# Reading a nanobody interface on a stress-response A/B barrel protein

A histidine on a β-strand, neighboured by an alanine and a phenylalanine, gave this site its character: a hydrogen-bonding partner amid nonpolar side chains. It belonged to the target, a stress-response A/B barrel domain-containing protein from leotiomyceta, and the binder was a 120-residue nanobody. All structures here were modelled, and every verdict on binding was a prediction drawn from them, not a measurement.

Target sequence: MPVYHVALFKLKPDADPNRICLWQELAHAMVGKVPGLLDLQAGPPLDFTARLAKGFDMGVVVLLDYVESLATMFTHPSHDQVHELYQEVCEDGSTVGYDIEF

Starting nanobody: QWQLVESGGGLVQAGGSLRLSCTASGFTVSDQFMAWYRQTAGNEREWVAFIFINGSLRYAKSVKGRFTISRDNAKNTVYLQMNSLKPEDTAVYYCATLGADGNDYARFHWGQGTPVTVSS

Co-folded model of the target and the binder:
């Protein structure tokens, strides 16, 4: 059963836009490196519905073939630098995750 | 502070059995995804067995039918029963759960590891 891993992030007020961009690029680059990671999309709130974003500044949606592949992504070396950038640019304790098996 | 402490590793002959234990403090094991991983020299940690909050289980192909993950909520402990051990099962075994502190989103919290050696 495939999984959507969904996360919403609040950025630090002083986060460097270049570091946010690198975070997004490295996150996308995990596609093809992490076994079972089928697709990853990340971006800011869509303008049309931005007021519905409840103060979150960035979202990610990851498609994985199985739940075991999500655990593999969390422990994969390519995720280490993504996580370091996340800690640099995101507000502590504000990230929301919501995963869907379908 | 969350702690995971593994025990029960050691030297065992091929075909033998061991039971590993992982005792948690700082959280309740039934409230968390819990996992066993193992690591051989020069390689990345690889998953062995998962136990989910709802009690469902997953096993790596190489151990399915030989290893059993379980938990004892009263002792706040997760077990890995390892039967029909092979030399290829030689590794340091780690207990893990999904990290929950504010900056460690999408990272595992690990124990110190317990070495298992299976001799032929």
């Amino acid at each position: 059963m495939p999984v959507y891993h969904v996360a919403l992030f609040k950025l630090k007020p002083d986060a460097d836009p270049n570091r946010i961009c690198l975070w997004q690029e490295l996150a996308h680059a995990m596609v093809g490196k992490v076994p079972g990671l089928l697709d990853l999309q990340a971006g800011p709130p869509l303008d049309f519905t931005a007021r519905l974003a409840k103060g979150f500044d960035m979202g990610v949606v990851v498609l994985l073939d199985y739940v075991e592949s999500l655990a593999t992504m969390f422990t994969h070396p390519s995720h280490d630098q993504v996580h370091e950038l996340y800690q640099e640019v995101c507000e502590d304790g504000s990230t929301v995750g919501y995963d869907i098996e379908f | 502070q969350w702690q995971l402490v593994e025990s029960g590793g050691g030297l065992v002959q091929a075909g033998g059995s061991l039971r590993l234990s992982c005792t948690a403090s700082g959280f309740t094991v039934s409230d968390q995804f819990m996992a066993w991983y193992r690591q051989t020299a020069g390689n990345e940690r690889e998953w062995v067995a998962f136990i989910f909050i709802n009690g469902s289980l997953r096993y790596a192909k190489s151990v399915k039918g030989r290893f059993t993950i379980s938990r004892d909520n009263a002792k706040n402990t997760v077990y890995l029963q390892m039967n029909s051990l092979k030399p290829e099962d030689t590794a340091v075994y780690y207990c893990a759960t999904l990290g929950a502190d504010g900056n460690d989103y999408a990272r595992f919290h690990w124990g110190q590891g317990t070495p298992v050696t299976v001799s032929s």

Numbering ran sequentially along each chain, not by an antibody scheme. Initially, the binder's CDR3 reached the target's strand residues H5, A7 and F9 and the nearby helices, while CDR2 and the framework covered the helical surface from V67 to P77. Each trial mutated the best design so far, called the parent sequence.

## 1. F50Y and Y105L

Binder F50, in CDR2, rested against target E68 and A71. Y105, in CDR3, hydrogen-bonded to target H5 and nestled among H5, A7, F9, Y86 and T95. The variant was flagged as probably far looser than the parent sequence. It could not be placed reliably. Leucine lacks tyrosine's reach and hydroxyl, a plausible cause, although F50Y may have contributed.

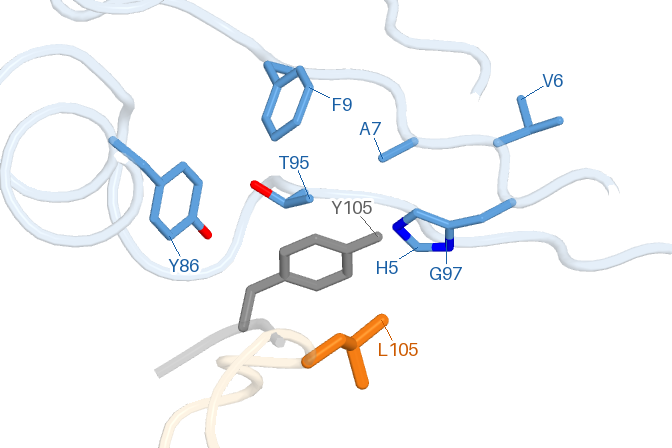
Y105L near target H5, A7, F9 and Y86, with the old side chain gray, the new one orange and target residues blue. Here and below, any dashes link polar atoms that lie close in one sampled model; only those that persist from model to model count as bonds in the text.

## 2. R58A and F108W

Binder R58, in CDR2, formed a salt bridge with target E68, and F108, in CDR3, lay against target A71, F74 and T75. Predicted engagement faded sharply. No dependable pose emerged, and either the lost charge pair or the bulkier ring could have been responsible.

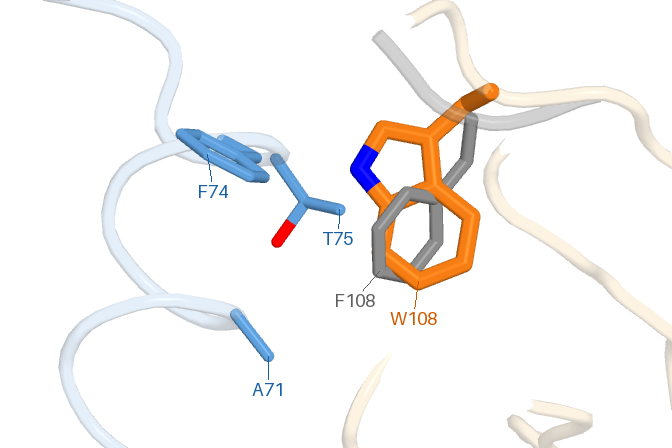
F108W, overlaid on the earlier design's pose, beside target A71, F74 and T75.

## 3. G102Y and D104L

In the binder's CDR3, G102 grazed target Y86 and D104 hydrogen-bonded to target Q87. The variant was predicted to engage much less strongly than the parent sequence. Its placement was uncertain; two large, mostly nonpolar side chains may have suited this polar edge poorly.

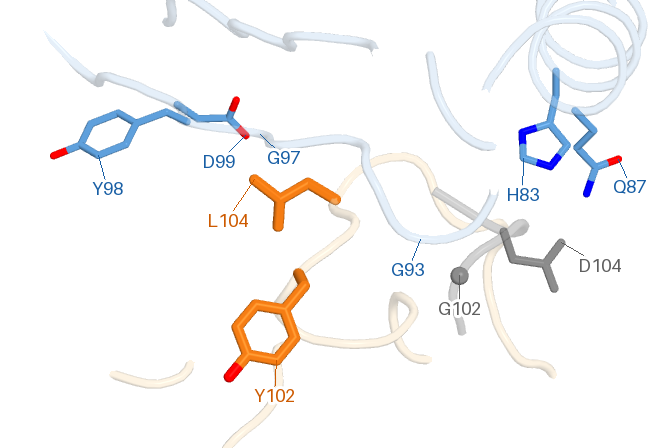
D104L and G102Y, overlaid on the earlier pose, with target H83, Q87 and G93.

## 4. Y105P

Besides its side-chain contacts around target H5, binder Y105 made a backbone hydrogen bond to target H83. With proline there, binding was probably far looser. No trustworthy pose was found. Proline removes both the aromatic ring and the backbone NH, so packing, loop shape or both may have suffered.

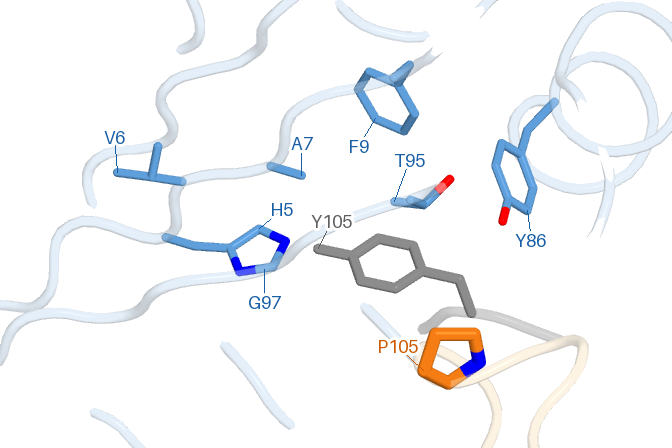
Y105P among target H5, A7, F9, Y86 and T95.

## 5. G102E and R107Y

Binder G102 only brushed target Y86, while R107, also in CDR3, paired with target D80 and leaned on H83. Engagement likely intensified, and this variant became the parent sequence.

E102 hydrogen-bonded to target Q87 and, backbone to backbone, to G93. Y107 kept the H83 contact without the salt bridge. Nearby, binder D101 gained a hydrogen bond to target Y86, and binder N103 left target D92 and bonded to the backbones of E91 and S94. Binder D104 and Y105 lost their bonds to Q87 and H83, respectively. The loop seemed to have settled into a better fit, though neither mutation was tested alone.

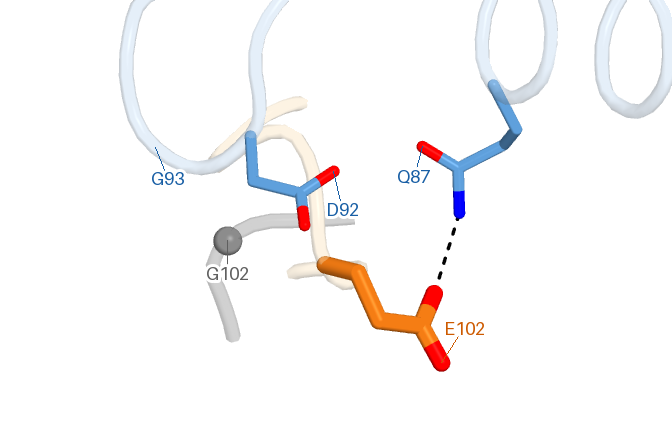
G102E beside target Q87, D92 and G93.

## 6. F50V and F52I

These CDR2 rings covered a target helix, F50 at E68 and A71, and F52 at V67. The variant was computed to engage far less strongly than the parent sequence. It had no reliable pose. The smaller, branched replacements were still hydrophobic, suggesting that size or shape mattered at one or both positions.

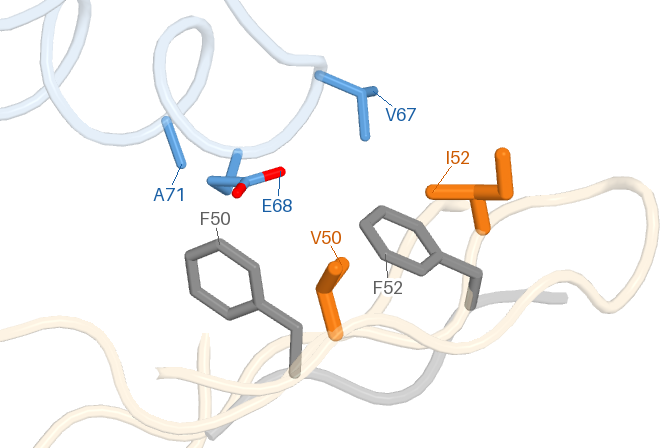
F50V and F52I facing target V67, E68 and A71.

## 7. F50K and Y107L

Binder F50 contacted target E68 and A71, and binder Y107 rested on target H83. The pair of mutations was flagged as probably much looser. Without a dependable pose, there was no evidence that lysine paired with E68, and losing either aromatic surface could have explained the decline.

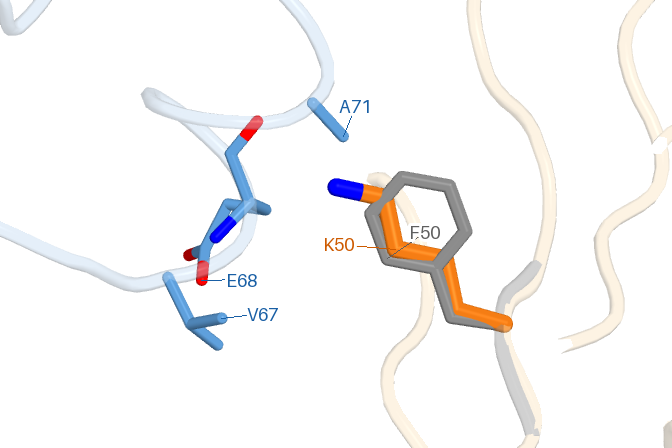
F50K, overlaid on the earlier pose, near target V67, E68 and A71.

## 8. L98K

Binder L98, near the start of CDR3, made a nonpolar contact with target F74. Modelled engagement fell steeply. The complex could not be positioned with confidence, plausibly because burying a charge against this hydrophobic patch was costly.

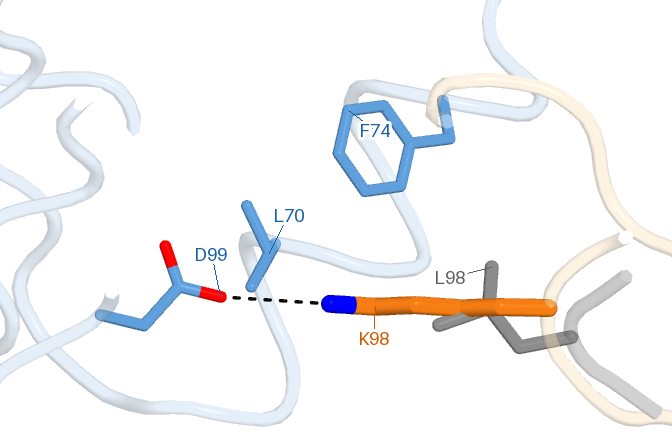
L98K with target L70, F74 and D99.

## 9. E102S

Binder E102 hydrogen-bonded to target Q87 and to the backbone of G93. The serine variant was predicted to engage less strongly than the parent sequence.

S102 merely skimmed G93. Binder D101 lost its bond to target Y86, and binder N103 slipped from target E91 and S94 back onto D92. Serine may have been too short to reach Q87 and steady the surrounding loop.

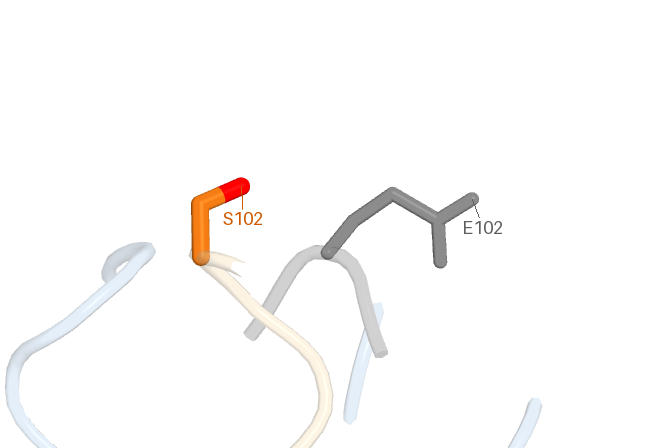
E102S, with the old binder overlaid on the new pose and no target residue close enough to draw.

## 10. F50Y and E102Y

Binder F50 sat against target E68 and A71, while binder E102 bonded to target Q87 and G93. The double tyrosine variant was probably far looser. No credible pose was available to explain why. Both positions had carried tyrosine in earlier losing pairs, but never as the only mutation.

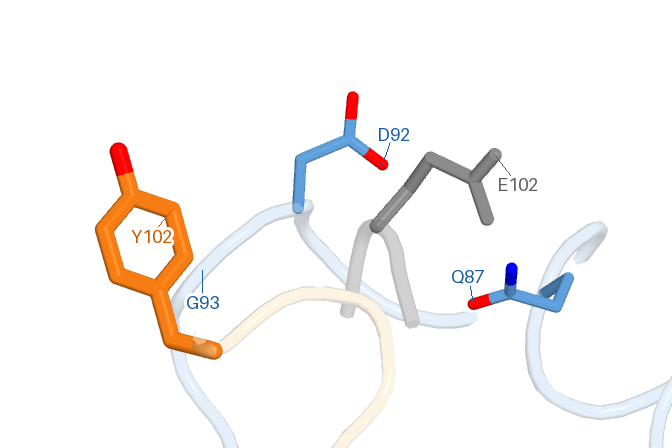
E102Y, overlaid on the earlier pose, beside target Q87, D92 and G93.

## 11. N103K

Binder N103, in CDR3, lay against target Y86 and Q87, hydrogen-bonded to the E91 backbone, and paired its own backbone with S94 and T95. Engagement likely strengthened, and N103K joined the parent sequence.

K103 kept that packing and backbone pairing, extended onto target C90 and D92, bonded to the backbones of Q87 and C90, and formed a salt bridge with D92. Binder D104 also gained contact with target T95, and binder Y105 a backbone bond to target Y86. Lysine's reach and charge apparently outweighed any repulsion from nearby target K12.

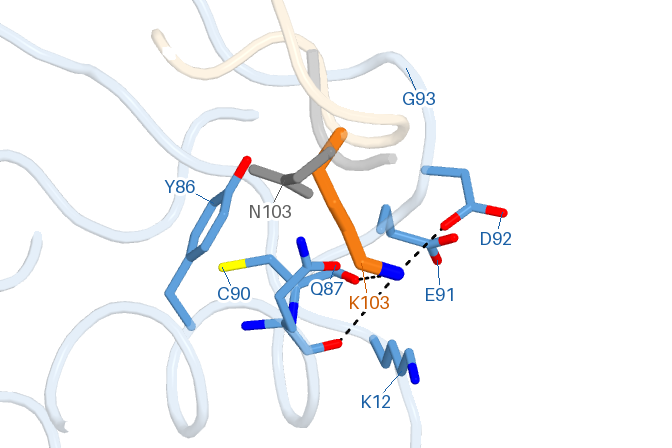
N103K among target K12, Y86, Q87, C90 and D92.

## 12. D104G

Binder D104 now rested on target G93 and T95. The glycine variant was predicted to engage about as strongly as the parent sequence, which was retained. G104 only grazed target Y86 and T95, and binder K103 stopped packing against target C90. The aspartate side chain seemed to contribute little overall.

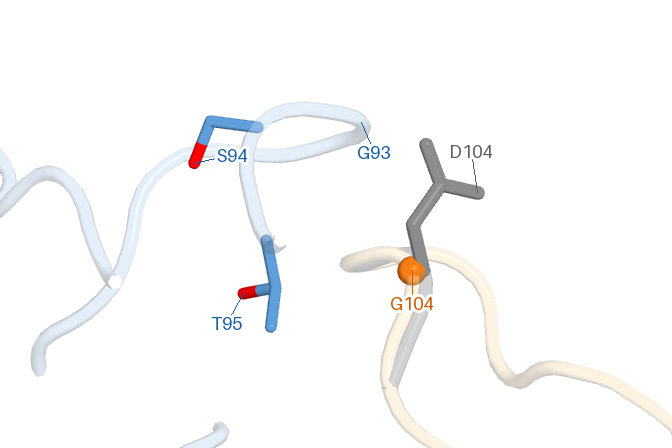
D104G next to target G93, S94 and T95.

## 13. F108Y

Binder F108 covered target A71, F74 and T75. The variant was flagged as probably indistinguishable from the parent sequence and was not carried forward. Y108 held F74 and T75 but no longer A71, suggesting that the shared six-membered ring supplied the useful packing.

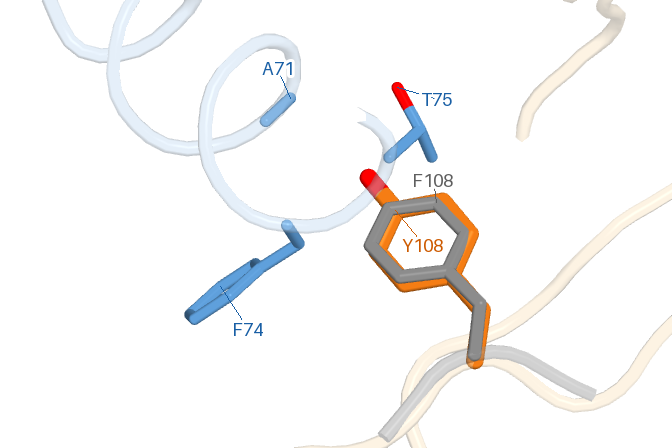
F108Y beside target A71, F74 and T75.

## 14. E102G and K103N

These mutations restored two starting residues. Binder E102 had been paired with the backbone of target G93, and K103 had held its network around target D92. Predicted engagement dropped markedly.

G102 scarcely reached G93, and N103 contacted and hydrogen-bonded to D92 alone. Binder D101 lost target H83 and Y86, while binder D104 and Y105 recovered their original bonds to Q87 and H83. The loop appeared to have relapsed toward its starting arrangement despite retaining Y107.

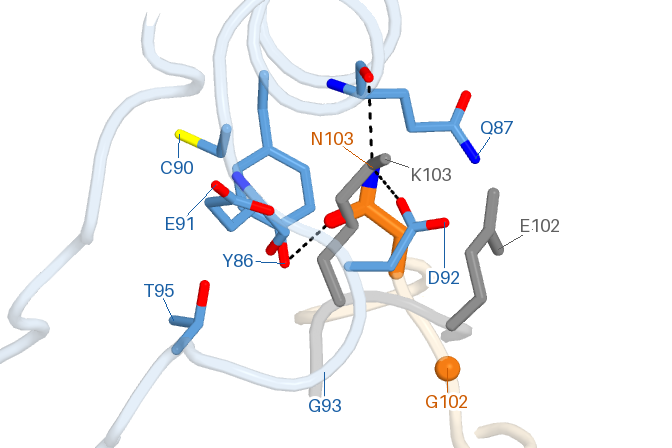
K103N and E102G near target Y86, Q87, D92 and G93.

## 15. D101V and D104Q

Binder D101, in CDR3, hydrogen-bonded to target H83 and Y86, and D104 touched target G93 and T95. The variant was expected to engage far less strongly than the parent sequence. Its pose was unresolved. Since position 104 had tolerated glycine, losing the D101 bonds was a reasonable suspect, but glutamine's bulk could not be excluded.

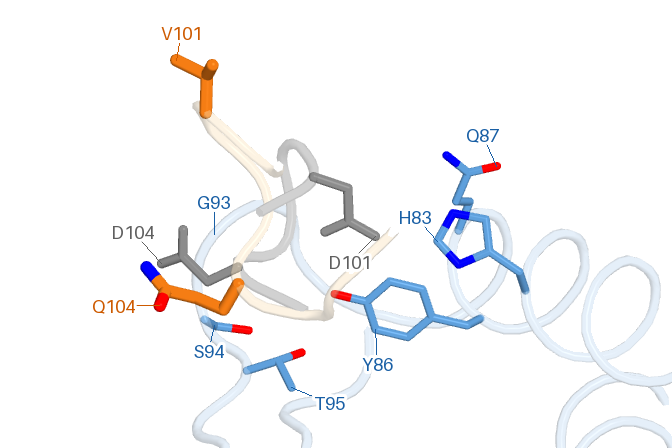
D104Q and D101V with target H83, Y86, G93 and T95.

## 16. D104K and Y105K

Binder D104 lay on target G93 and T95, while Y105 filled the pocket lined by target H5, A7, F9, F74, Y86 and T95. With two lysines, binding was probably much looser. No convincing pose remained. As with leucine and proline at 105, loss of the aromatic ring offered a likely explanation, perhaps compounded by the added positive charge.

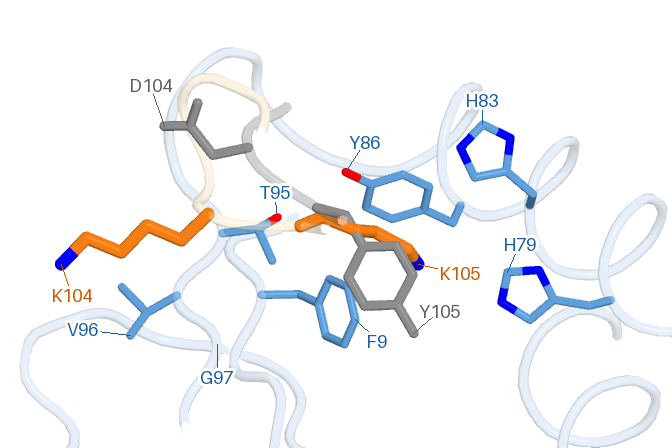
Y105K and D104K, overlaid on the earlier pose, near target F9, H83, Y86 and T95.

## 17. Q32N and E102N

Binder Q32, in CDR1, had no persistent target contact, and E102 by now held only its backbone bond with target G93. Engagement likely intensified, and both mutations were kept.

N32 likewise made no lasting contact. N102 preserved the G93 pairing and added hydrogen bonds to target Q87 and D92. A neutral amide plausibly suited acidic D92 better than glutamate had, although an indirect effect of Q32N remained possible.

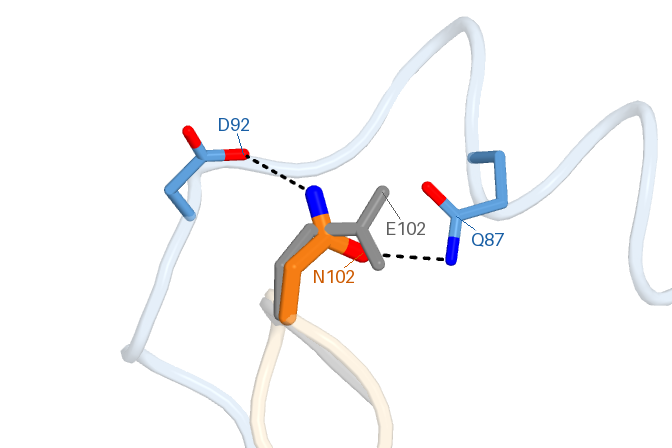
E102N beside target Q87 and D92.

## The best design and the target's preferences

The trial 17 variant ranked highest, with predicted binding far better than the start's. It differed from the start by Q32N, G102N, N103K and R107Y.

Final nanobody: QWQLVESGGGLVQAGGSLRLSCTASGFTVSDNFMAWYRQTAGNEREWVAFIFINGSLRYAKSVKGRFTISRDNAKNTVYLQMNSLKPEDTAVYYCATLGADNKDYAYFHWGQGTPVTVSS

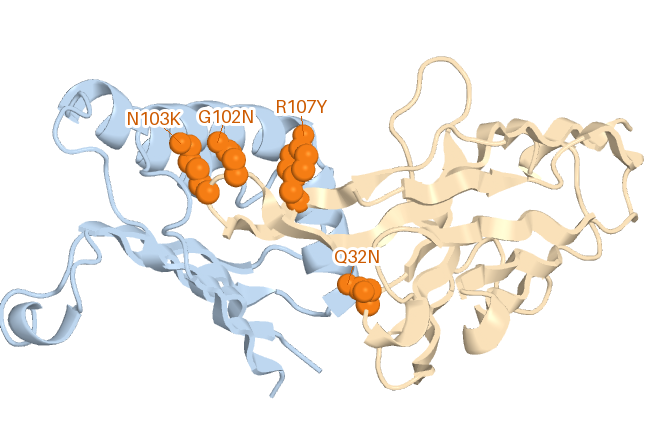
The whole final complex, with the target pale blue, the binder pale orange and side chains that differ from the start as orange spheres.

The predictions favored a CDR3 with tyrosine at 105, filling the pocket at target H5, and lysine at 103, reaching target D92 while its backbone paired with S94 and T95. Beside these, they favored hydrogen-bonding side chains: aspartate at 101, facing target H83, Y86 and Q87, and asparagine or glutamate at 102.

Over the target's helices, the best designs kept nonpolar L98 on F74, aromatic F50 and F52 on V67, E68 and A71, R58 paired with E68, and Y107 on H83. Of these, only position 98 was tested alone, and the binder's framework contacts at Y37, E44, W47 and W110 were never varied. Binder position 108 accepted phenylalanine or tyrosine, and 104 accepted aspartate or glycine.

The predictions argued against replacing binder Y105, placing lysine at 98, or shrinking 102 to serine. On the weaker evidence of paired mutations, they also disfavored removing the CDR2 rings or the D101 carboxylate, putting glycine or tyrosine at 102, and adding bulk at 104.